Client: Which surface of Paratox does this nanobody cover? Here are the starting sequences.

Target: MHKMKKFVQKNVKIIDIDNDEWQGRVIGLDYAINNDTEYDELILKPSEQRNGVVSFFENEIKSIEVI

Nanobody: QVQLVESGGGLVQAGDSLRLSCAASGRTSDIGTMAWFRQAPGKEREFVAAIKWSSGRMYYADSVRGRFTISKDNAKNTVNLRMNSLKSEDTAIYYCAAVFIGVPTNAFDERSYSYWGQGTQVTVSS

Computed backbone of the complex, before any changes:
């Protein structure tokens, strides 16, 4: 099951494994089965960034909550 | 001290693919993040993509997401940029940049990066 799917199109706060905080809108997922990667990826559009997105591997996310 | 050398630029047709490489030497064990920026004639230099060395976390400009892929080769201390579906607006000098672990970093902001290559020209003709 793709447990990150419930966050798509939601505004979230992410704490990553380095304890850095991120806020933004989840614009999509890139699934590991469709990529040459070990983990699914969550695509975040950070609220502070006018241009650009960040791809988080599932194993990099310590916590994620809808805000 | 880190030295960065870009390679792989050239002249291609719209729709073609091209692969850029950036080889790092020197204090490579301290590199935290590496990135690609580009500058077209008459425009300010703009962010293209970045990769965090420890985690592989990837950052992309909106204009290239889905077309460009950044990757790293830990054994060779090399960062690659695979550019697919090239357009004339991708014509630019592409610069590799790097910053050490522990430096406060906004991966999208060129001011975060301490080390820069000399650039490689990519020209996309129609």
């Amino acid at each position: 099951m793709h447990k990150m799917k419930k966050f798509v199109q939601k505004n979230v706060k992410i704490i990553d494994i380095d304890n850095d905080e991120w806020q933004g809108r989840v614009i999509g997922l890139d699934y590991a089965i469709n990529n040459d990667t070990e983990y699914d990826e969550l695509i975040l559009k950070p609220s502070e960034q006018r241009n650009g997105v960040v791809s988080f591997f599932e194993n990099e996310i310590k916590s994620i909550e809808v805000i | 001290q880190v030295q960065l050398v870009e390679s792989g630029g050239g002249l291609v047709q719209a729709g073609d693919s091209l692969r850029l490489s950036c080889a790092a030497s020197g204090r490579t064990s301290d590199i935290g993040t590496m990135a690609w920026f580009r500058q077209a004639p008459g425009k300010e230099r703009e962010f293209v993509a970045a990769i965090k060395w420890s985690s592989g976390r990837m950052y992309y400009a909106d204009s290239v997401r889905g077309r460009f892929t950044i990757s790293k080769d830990n054994a060779k201390n090399t960062v690659n940029l695979r550019m697919n579906s090239l357009k004339s607006e991708d014509t630019a000098i592409y610069y590799c940049a790097a910053v050490f672990i522990g430096v406060p970093t906004n991966a999208f902001d060129e001011r975060s990066y301490s080390y820069w290559g000399q650039g490689t020209q990519v020209t996309v003709s129609s």

Consultant: It covers strands and nearby loops, numbered here sequentially along each chain. Binder Met58 and Tyr60 pair backbones with target Ser55 and Val53, and binder Arg57 reaches target Asp16 and Glu60. The structures and binding effects all come from computation, not measurement.

Client: In the opening round, does phenylalanine in place of binder Tyr59 favour binding or disfavour it?

Consultant: Neither, the predictions suggest, so the start remains the working design. Either ring at this CDR2 position rests against target Trp22 and Val54, so the hydroxyl seems dispensable, although neighbouring binder residues lose some contact with target Glu60.

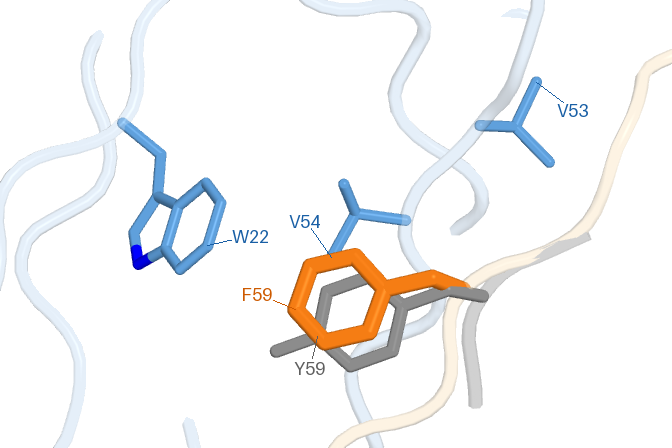
Phenylalanine (orange) in place of binder Tyr59 (gray), with target Trp22, Val53 and Val54 (blue). Each close-up shows one of several predicted models, with close polar atoms joined by dashes; the discussion ignores those that don't recur across predictions.

Client: Can you tell me whether arginines in place of binder Met58 and Phe108 damage the interface?

Consultant: Yes, predicted binding suffers badly, and no reliable complex emerges. Met58 lies against target Ser55 and Phe57, while Phe108, in CDR3, covers target Gln49, Gly52, Val53 and Val54. Charge may suit that uncharged patch poorly, but this round cannot separate the substitutions.

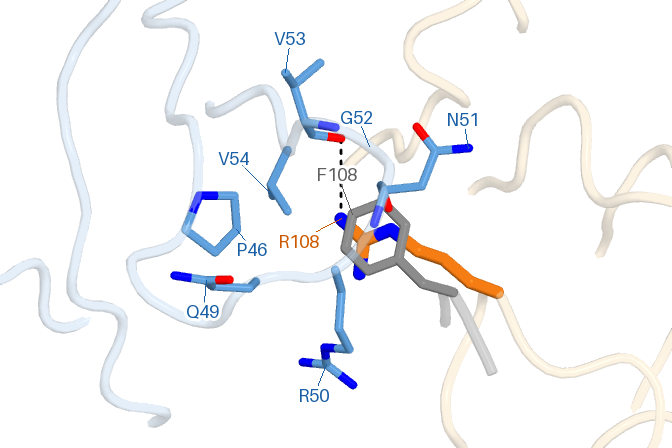
Arginine in place of binder Phe108, with target Gln49, Gly52, Val53 and Val54.

Client: Would arginine in place of binder Met58, alone, be a step backward?

Consultant: No, a predicted step forward, and it enters the working design. Arginine keeps methionine's contacts and adds salt bridges to target Glu41 and Glu60, plus hydrogen bonding to target Ser55. That apparently outweighs losing the links from binder Lys52 to target Asp18 and binder Ser55 to target Glu60. It also implicates Arg108 in the previous round.

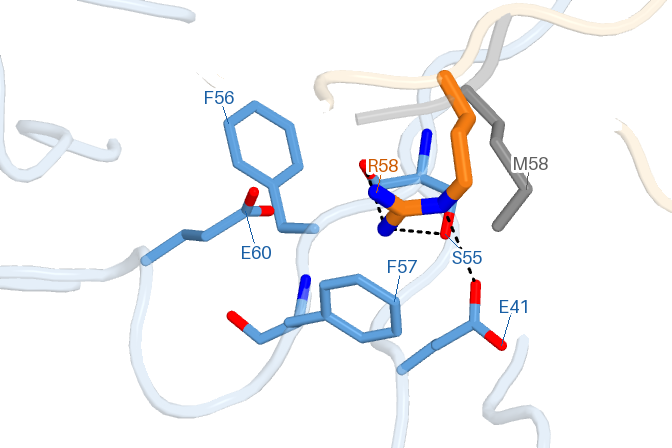
Arginine in place of binder Met58, with target Glu41, Ser55, Phe57 and Glu60.

Client: With aspartate in place of binder Arg57 and serine in place of Phe108, is the variant a poorer binder than the working design?

Consultant: Yes, far poorer in the predictions, with no dependable placement. Aspartate would put negative charge where Arg57 pairs with target Asp16 and Glu60, and serine removes the ring lying on target Gln49 and Gly52. Either could be responsible.

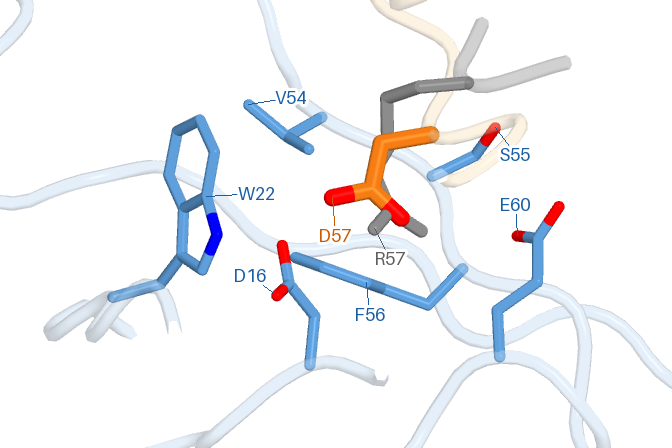
Aspartate in place of binder Arg57, with target Asp16, Val54, Phe56 and Glu60.

Client: I'd welcome your opinion on whether proline in place of binder Gly56, with glutamine in place of Tyr59, pushes affinity up or down.

Consultant: Sharply down, by prediction, and the binding mode becomes uncertain. Gly56 only grazes target Glu60, but proline could distort CDR2. Glutamine, meanwhile, offers target Trp22 and Val54 a polar group instead of a ring.

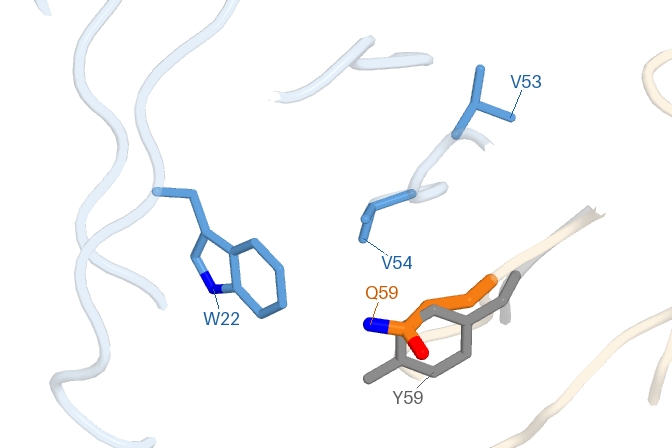
Glutamine in place of binder Tyr59, with target Trp22, Val53 and Val54.

Client: Does leucine in place of binder Arg58 favour binding or disfavour it?

Consultant: It strongly disfavours predicted binding. Leucine still pairs backbones with target Ser55 and touches Phe57, but cannot form salt bridges with Glu41 and Glu60. Binder Arg65 also loses its bridge to target Asp30, and the returning link from binder Lys52 to target Asp18 apparently cannot compensate.

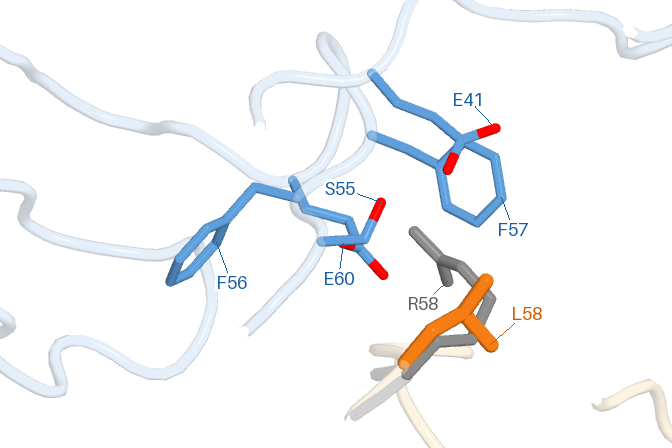
Leucine in place of binder Arg58, with target Glu41, Ser55, Phe57 and Glu60.

Client: Does serine in place of binder Arg58 damage the interface?

Consultant: Yes, modelled binding suffers greatly. Only the backbone pairing with target Ser55 survives here, and binder Tyr59 and Arg65 lose target Trp22 and Asp30, respectively. Polarity without length or charge seems insufficient.

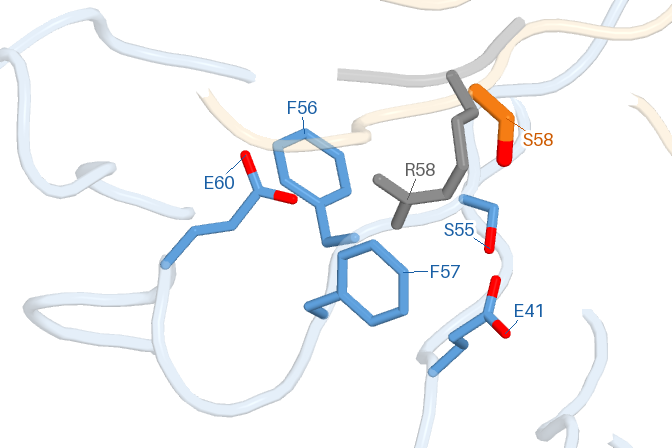
Serine in place of binder Arg58, with target Glu41, Ser55, Phe57 and Glu60.

Client: Would tyrosine in place of binder Arg57, with leucine in place of Phe108, be a step backward?

Consultant: Yes, predicted binding worsens greatly, leaving no trustworthy complex. Tyrosine cannot reproduce arginine's salt bridges to target Asp16 and Glu60, and leucine lacks a flat face for target Gln49 and Gly52. Their separate costs are unknown.

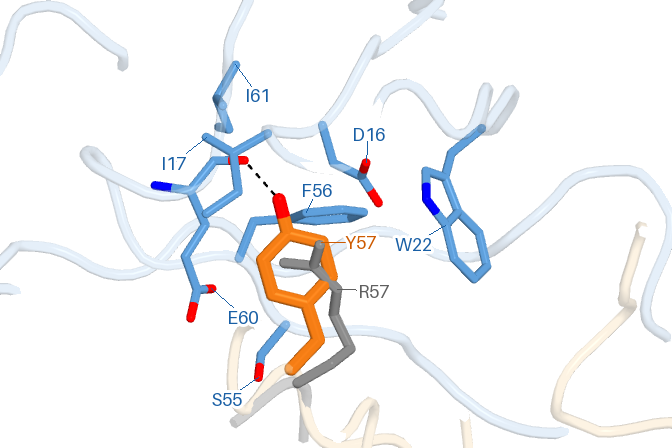
Tyrosine in place of binder Arg57, with target Asp16, Trp22, Phe56 and Glu60.

Client: Is the variant with isoleucine in place of binder Thr33 and methionine in place of Arg58 a poorer binder?

Consultant: Yes, it is predicted to be poorer. Position 33, in CDR1, makes no consistent target contact either way. Methionine keeps its contact with target Ser55 but gives up the salt bridges to Glu41 and Glu60, the likelier cause.

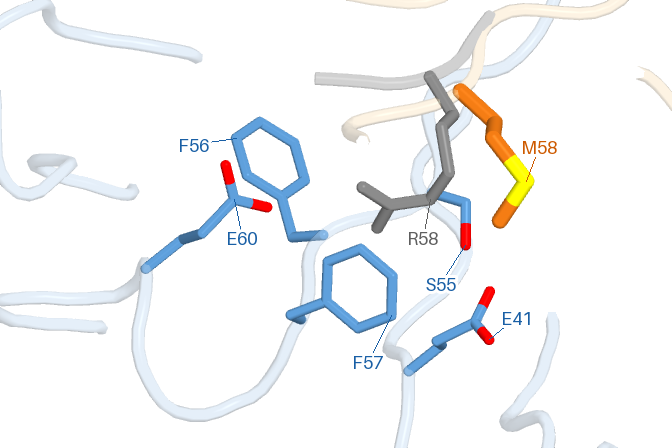
Methionine in place of binder Arg58, with target Glu41, Ser55, Phe57 and Glu60.

Client: Does aspartate in place of binder Ser55, with threonine in place of Tyr59, push affinity up or down?

Consultant: Far down, as computed. The serine only brushes the target, whereas aspartate sits near target Asp18 and Asp20, inviting repulsion. Threonine touches target Val54 but no longer Trp22, and binder Asp62 loses target Asn51. Both substitutions may contribute.

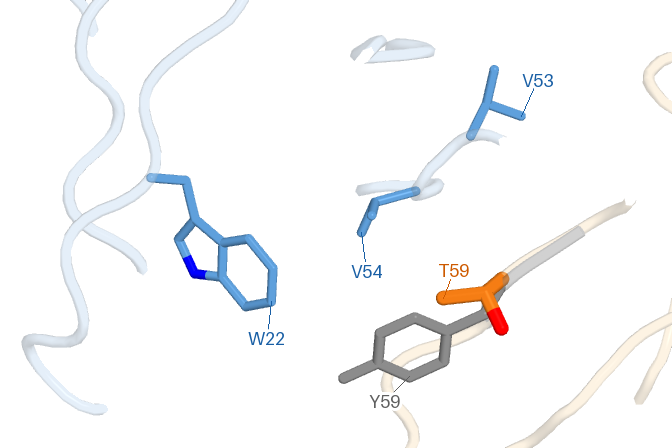
Threonine in place of binder Tyr59, with target Trp22, Val53 and Val54.

Client: Does tryptophan in place of binder Tyr59, with tyrosine in place of Phe108, favour binding or disfavour it?

Consultant: It favours predicted binding, and both join Arg58 in the working design. Tryptophan presents a broader ring to target Trp22 and Val54. Tyr108 stays on target Gln49 and Gly52, and adds contact with Val53, including a hydrogen bond to its backbone. Both look useful, but neither can take sole credit.

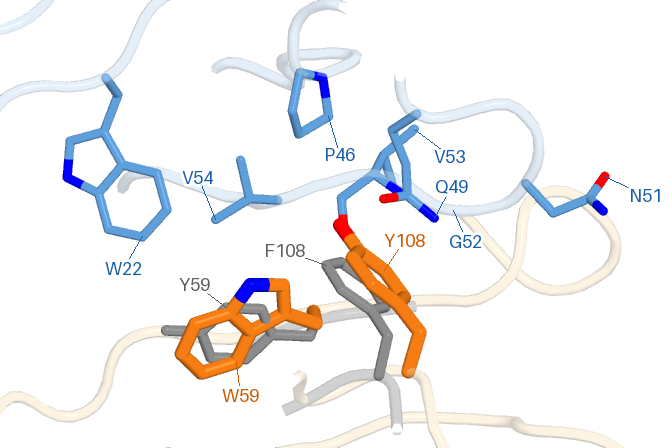
Tryptophan in place of binder Tyr59 and tyrosine in place of Phe108, with target Trp22, Gln49, Gly52, Val53 and Val54.

Client: Can you tell me whether isoleucine in place of binder Tyr108 damages the interface?

Consultant: Yes, binding is expected to suffer badly. Isoleucine touches target Gln49 and Asn51 but loses Gly52 and Val53, hydrogen bond included. A branched chain probably cannot lie over this loop as a ring does.

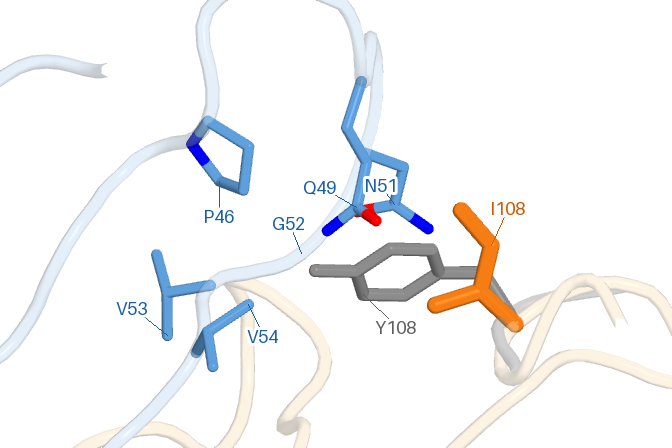
Isoleucine in place of binder Tyr108, with target Gln49, Asn51, Gly52 and Val53.

Client: Would asparagine in place of binder Gly56, with phenylalanine in place of Tyr108, be a step backward?

Consultant: No, more like standing still in the predictions, and neither is kept. Phenylalanine covers the same target residues without the hydrogen bond to Val53, while asparagine gains one to target Glu60. The effects may cancel, or both may be small.

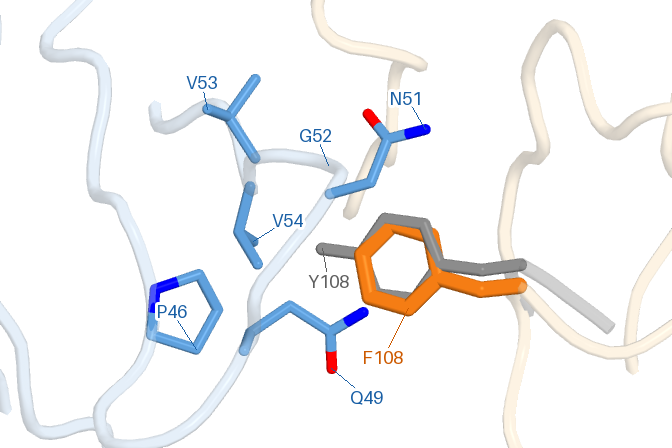
Phenylalanine in place of binder Tyr108, with target Gln49, Gly52 and Val53.

Client: With methionine in place of binder Arg58 and tyrosine in place of Trp59, is this a poorer binder?

Consultant: Yes, much poorer by prediction. Tyrosine still meets target Trp22 and Val54, but methionine forfeits the salt bridges to target Glu41 and Glu60. Earlier rounds point to that loss, though tyrosine may share the blame.

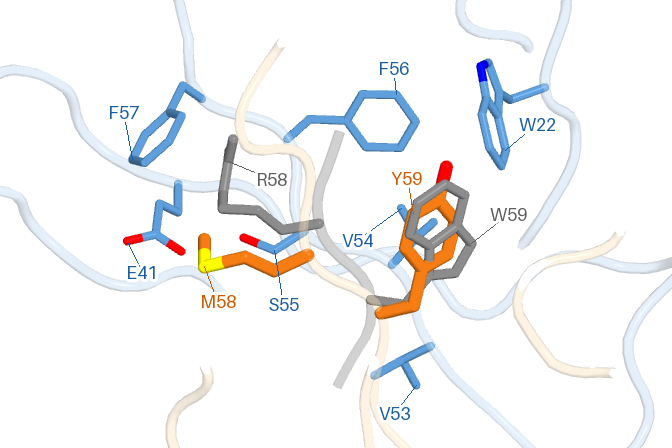
Methionine in place of binder Arg58 and tyrosine in place of Trp59, with target Trp22, Glu41, Val54 and Phe57.

Client: What is your opinion on phenylalanine in place of binder Trp59: affinity up or down?

Consultant: Neither direction, the models suggest, so tryptophan stays. Phenylalanine keeps the contacts with target Trp22 and Val54, implying that having a ring matters more than its size.

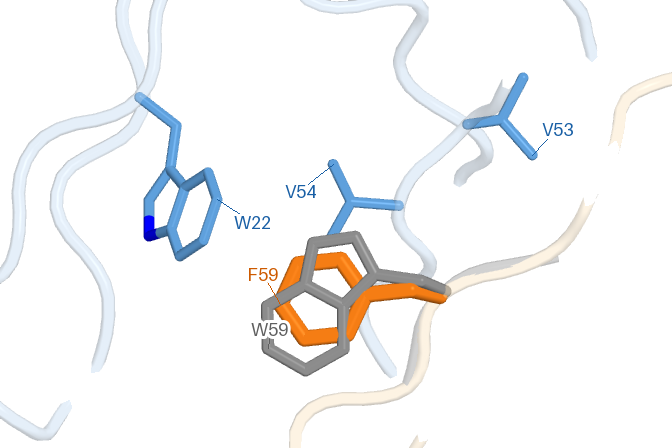
Phenylalanine in place of binder Trp59, with target Trp22, Val53 and Val54.

Client: Does tyrosine in place of binder Ser55 favour binding or disfavour it?

Consultant: It disfavours modelled binding. Serine skims target Asp18 and Glu60, while tyrosine settles against Asp18. The contacts don't explain the decline, though a ring might shield that carboxylate from water.

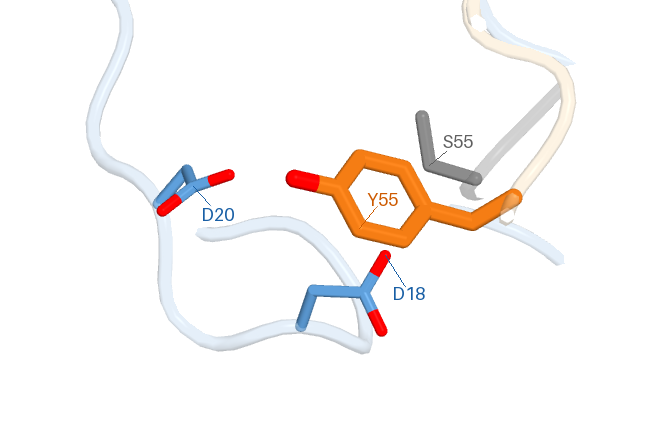
Tyrosine in place of binder Ser55, with target Asp18 and Asp20.

Client: Does serine in place of binder Arg57 damage the interface?

Consultant: Yes, predicted binding suffers severely, and no convincing complex remains. Arginine forms salt bridges with target Asp16 and Glu60, lies against Trp22, Val54 and Phe56, and hydrogen-bonds to the backbone of target Ser55. Serine presumably lacks the reach and charge, and here the substitution stands alone.

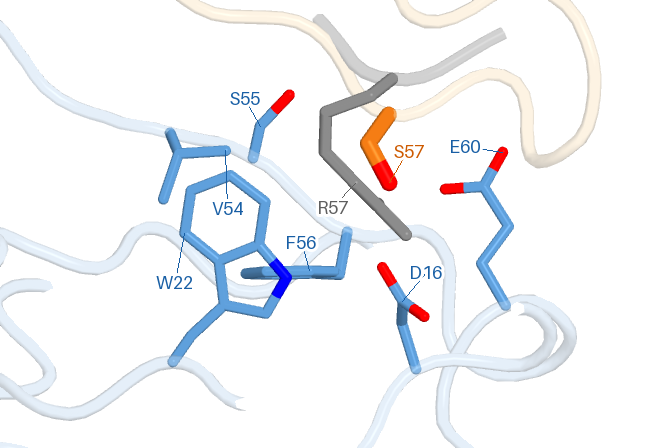
Serine in place of binder Arg57, with target Asp16, Trp22, Val54, Phe56 and Glu60.

Client: Which design comes out best?

Consultant: The one carrying Arg58, Trp59 and Tyr108. It is predicted to bind far better than the start, with a confidently modelled interface.

Its sequence: QVQLVESGGGLVQAGDSLRLSCAASGRTSDIGTMAWFRQAPGKEREFVAAIKWSSGRRWYADSVRGRFTISKDNAKNTVNLRMNSLKSEDTAIYYCAAVFIGVPTNAYDERSYSYWGQGTQVTVSS

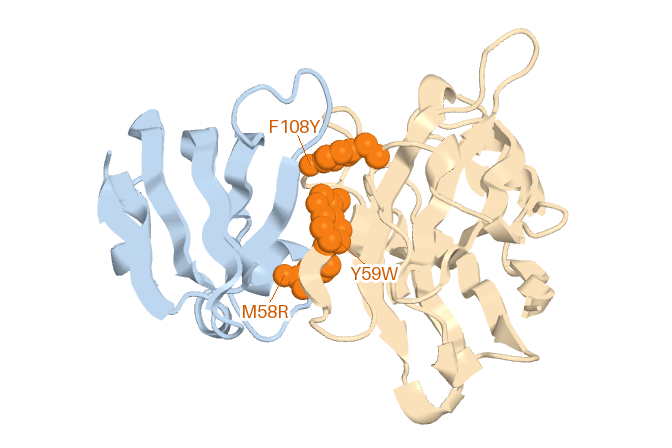
The final complex, with the target pale blue, the binder pale orange and side chains that differ from the start as orange spheres.

Client: What does this target want from a binder?

Consultant: The predictions favour long, positive side chains beside aromatic rings. Binder positions 57 and 58 want arginine, the former facing target Asp16 and Glu60, the latter Glu41 and Glu60. Position 59 wants a ring against target Trp22 and Val54, with phenylalanine doing about as well as tryptophan. Position 108 wants one over target Gln49, Gly52 and Val53, where tyrosine also offers a hydrogen bond.

The best model also pairs the backbones of binder Arg58 and Tyr60 with the target's strand, and forms salt bridges from framework Asp62 and Arg65 to target Lys45 and Asp30, respectively. Those framework residues are untested by substitution.

The predictions argue against uncharged replacements for either CDR2 arginine, isoleucine at 108 and tyrosine at 55. On evidence from paired substitutions only, they also discourage aspartate at 55 or 57, proline at 56, and other non-aromatic side chains at 59 or 108.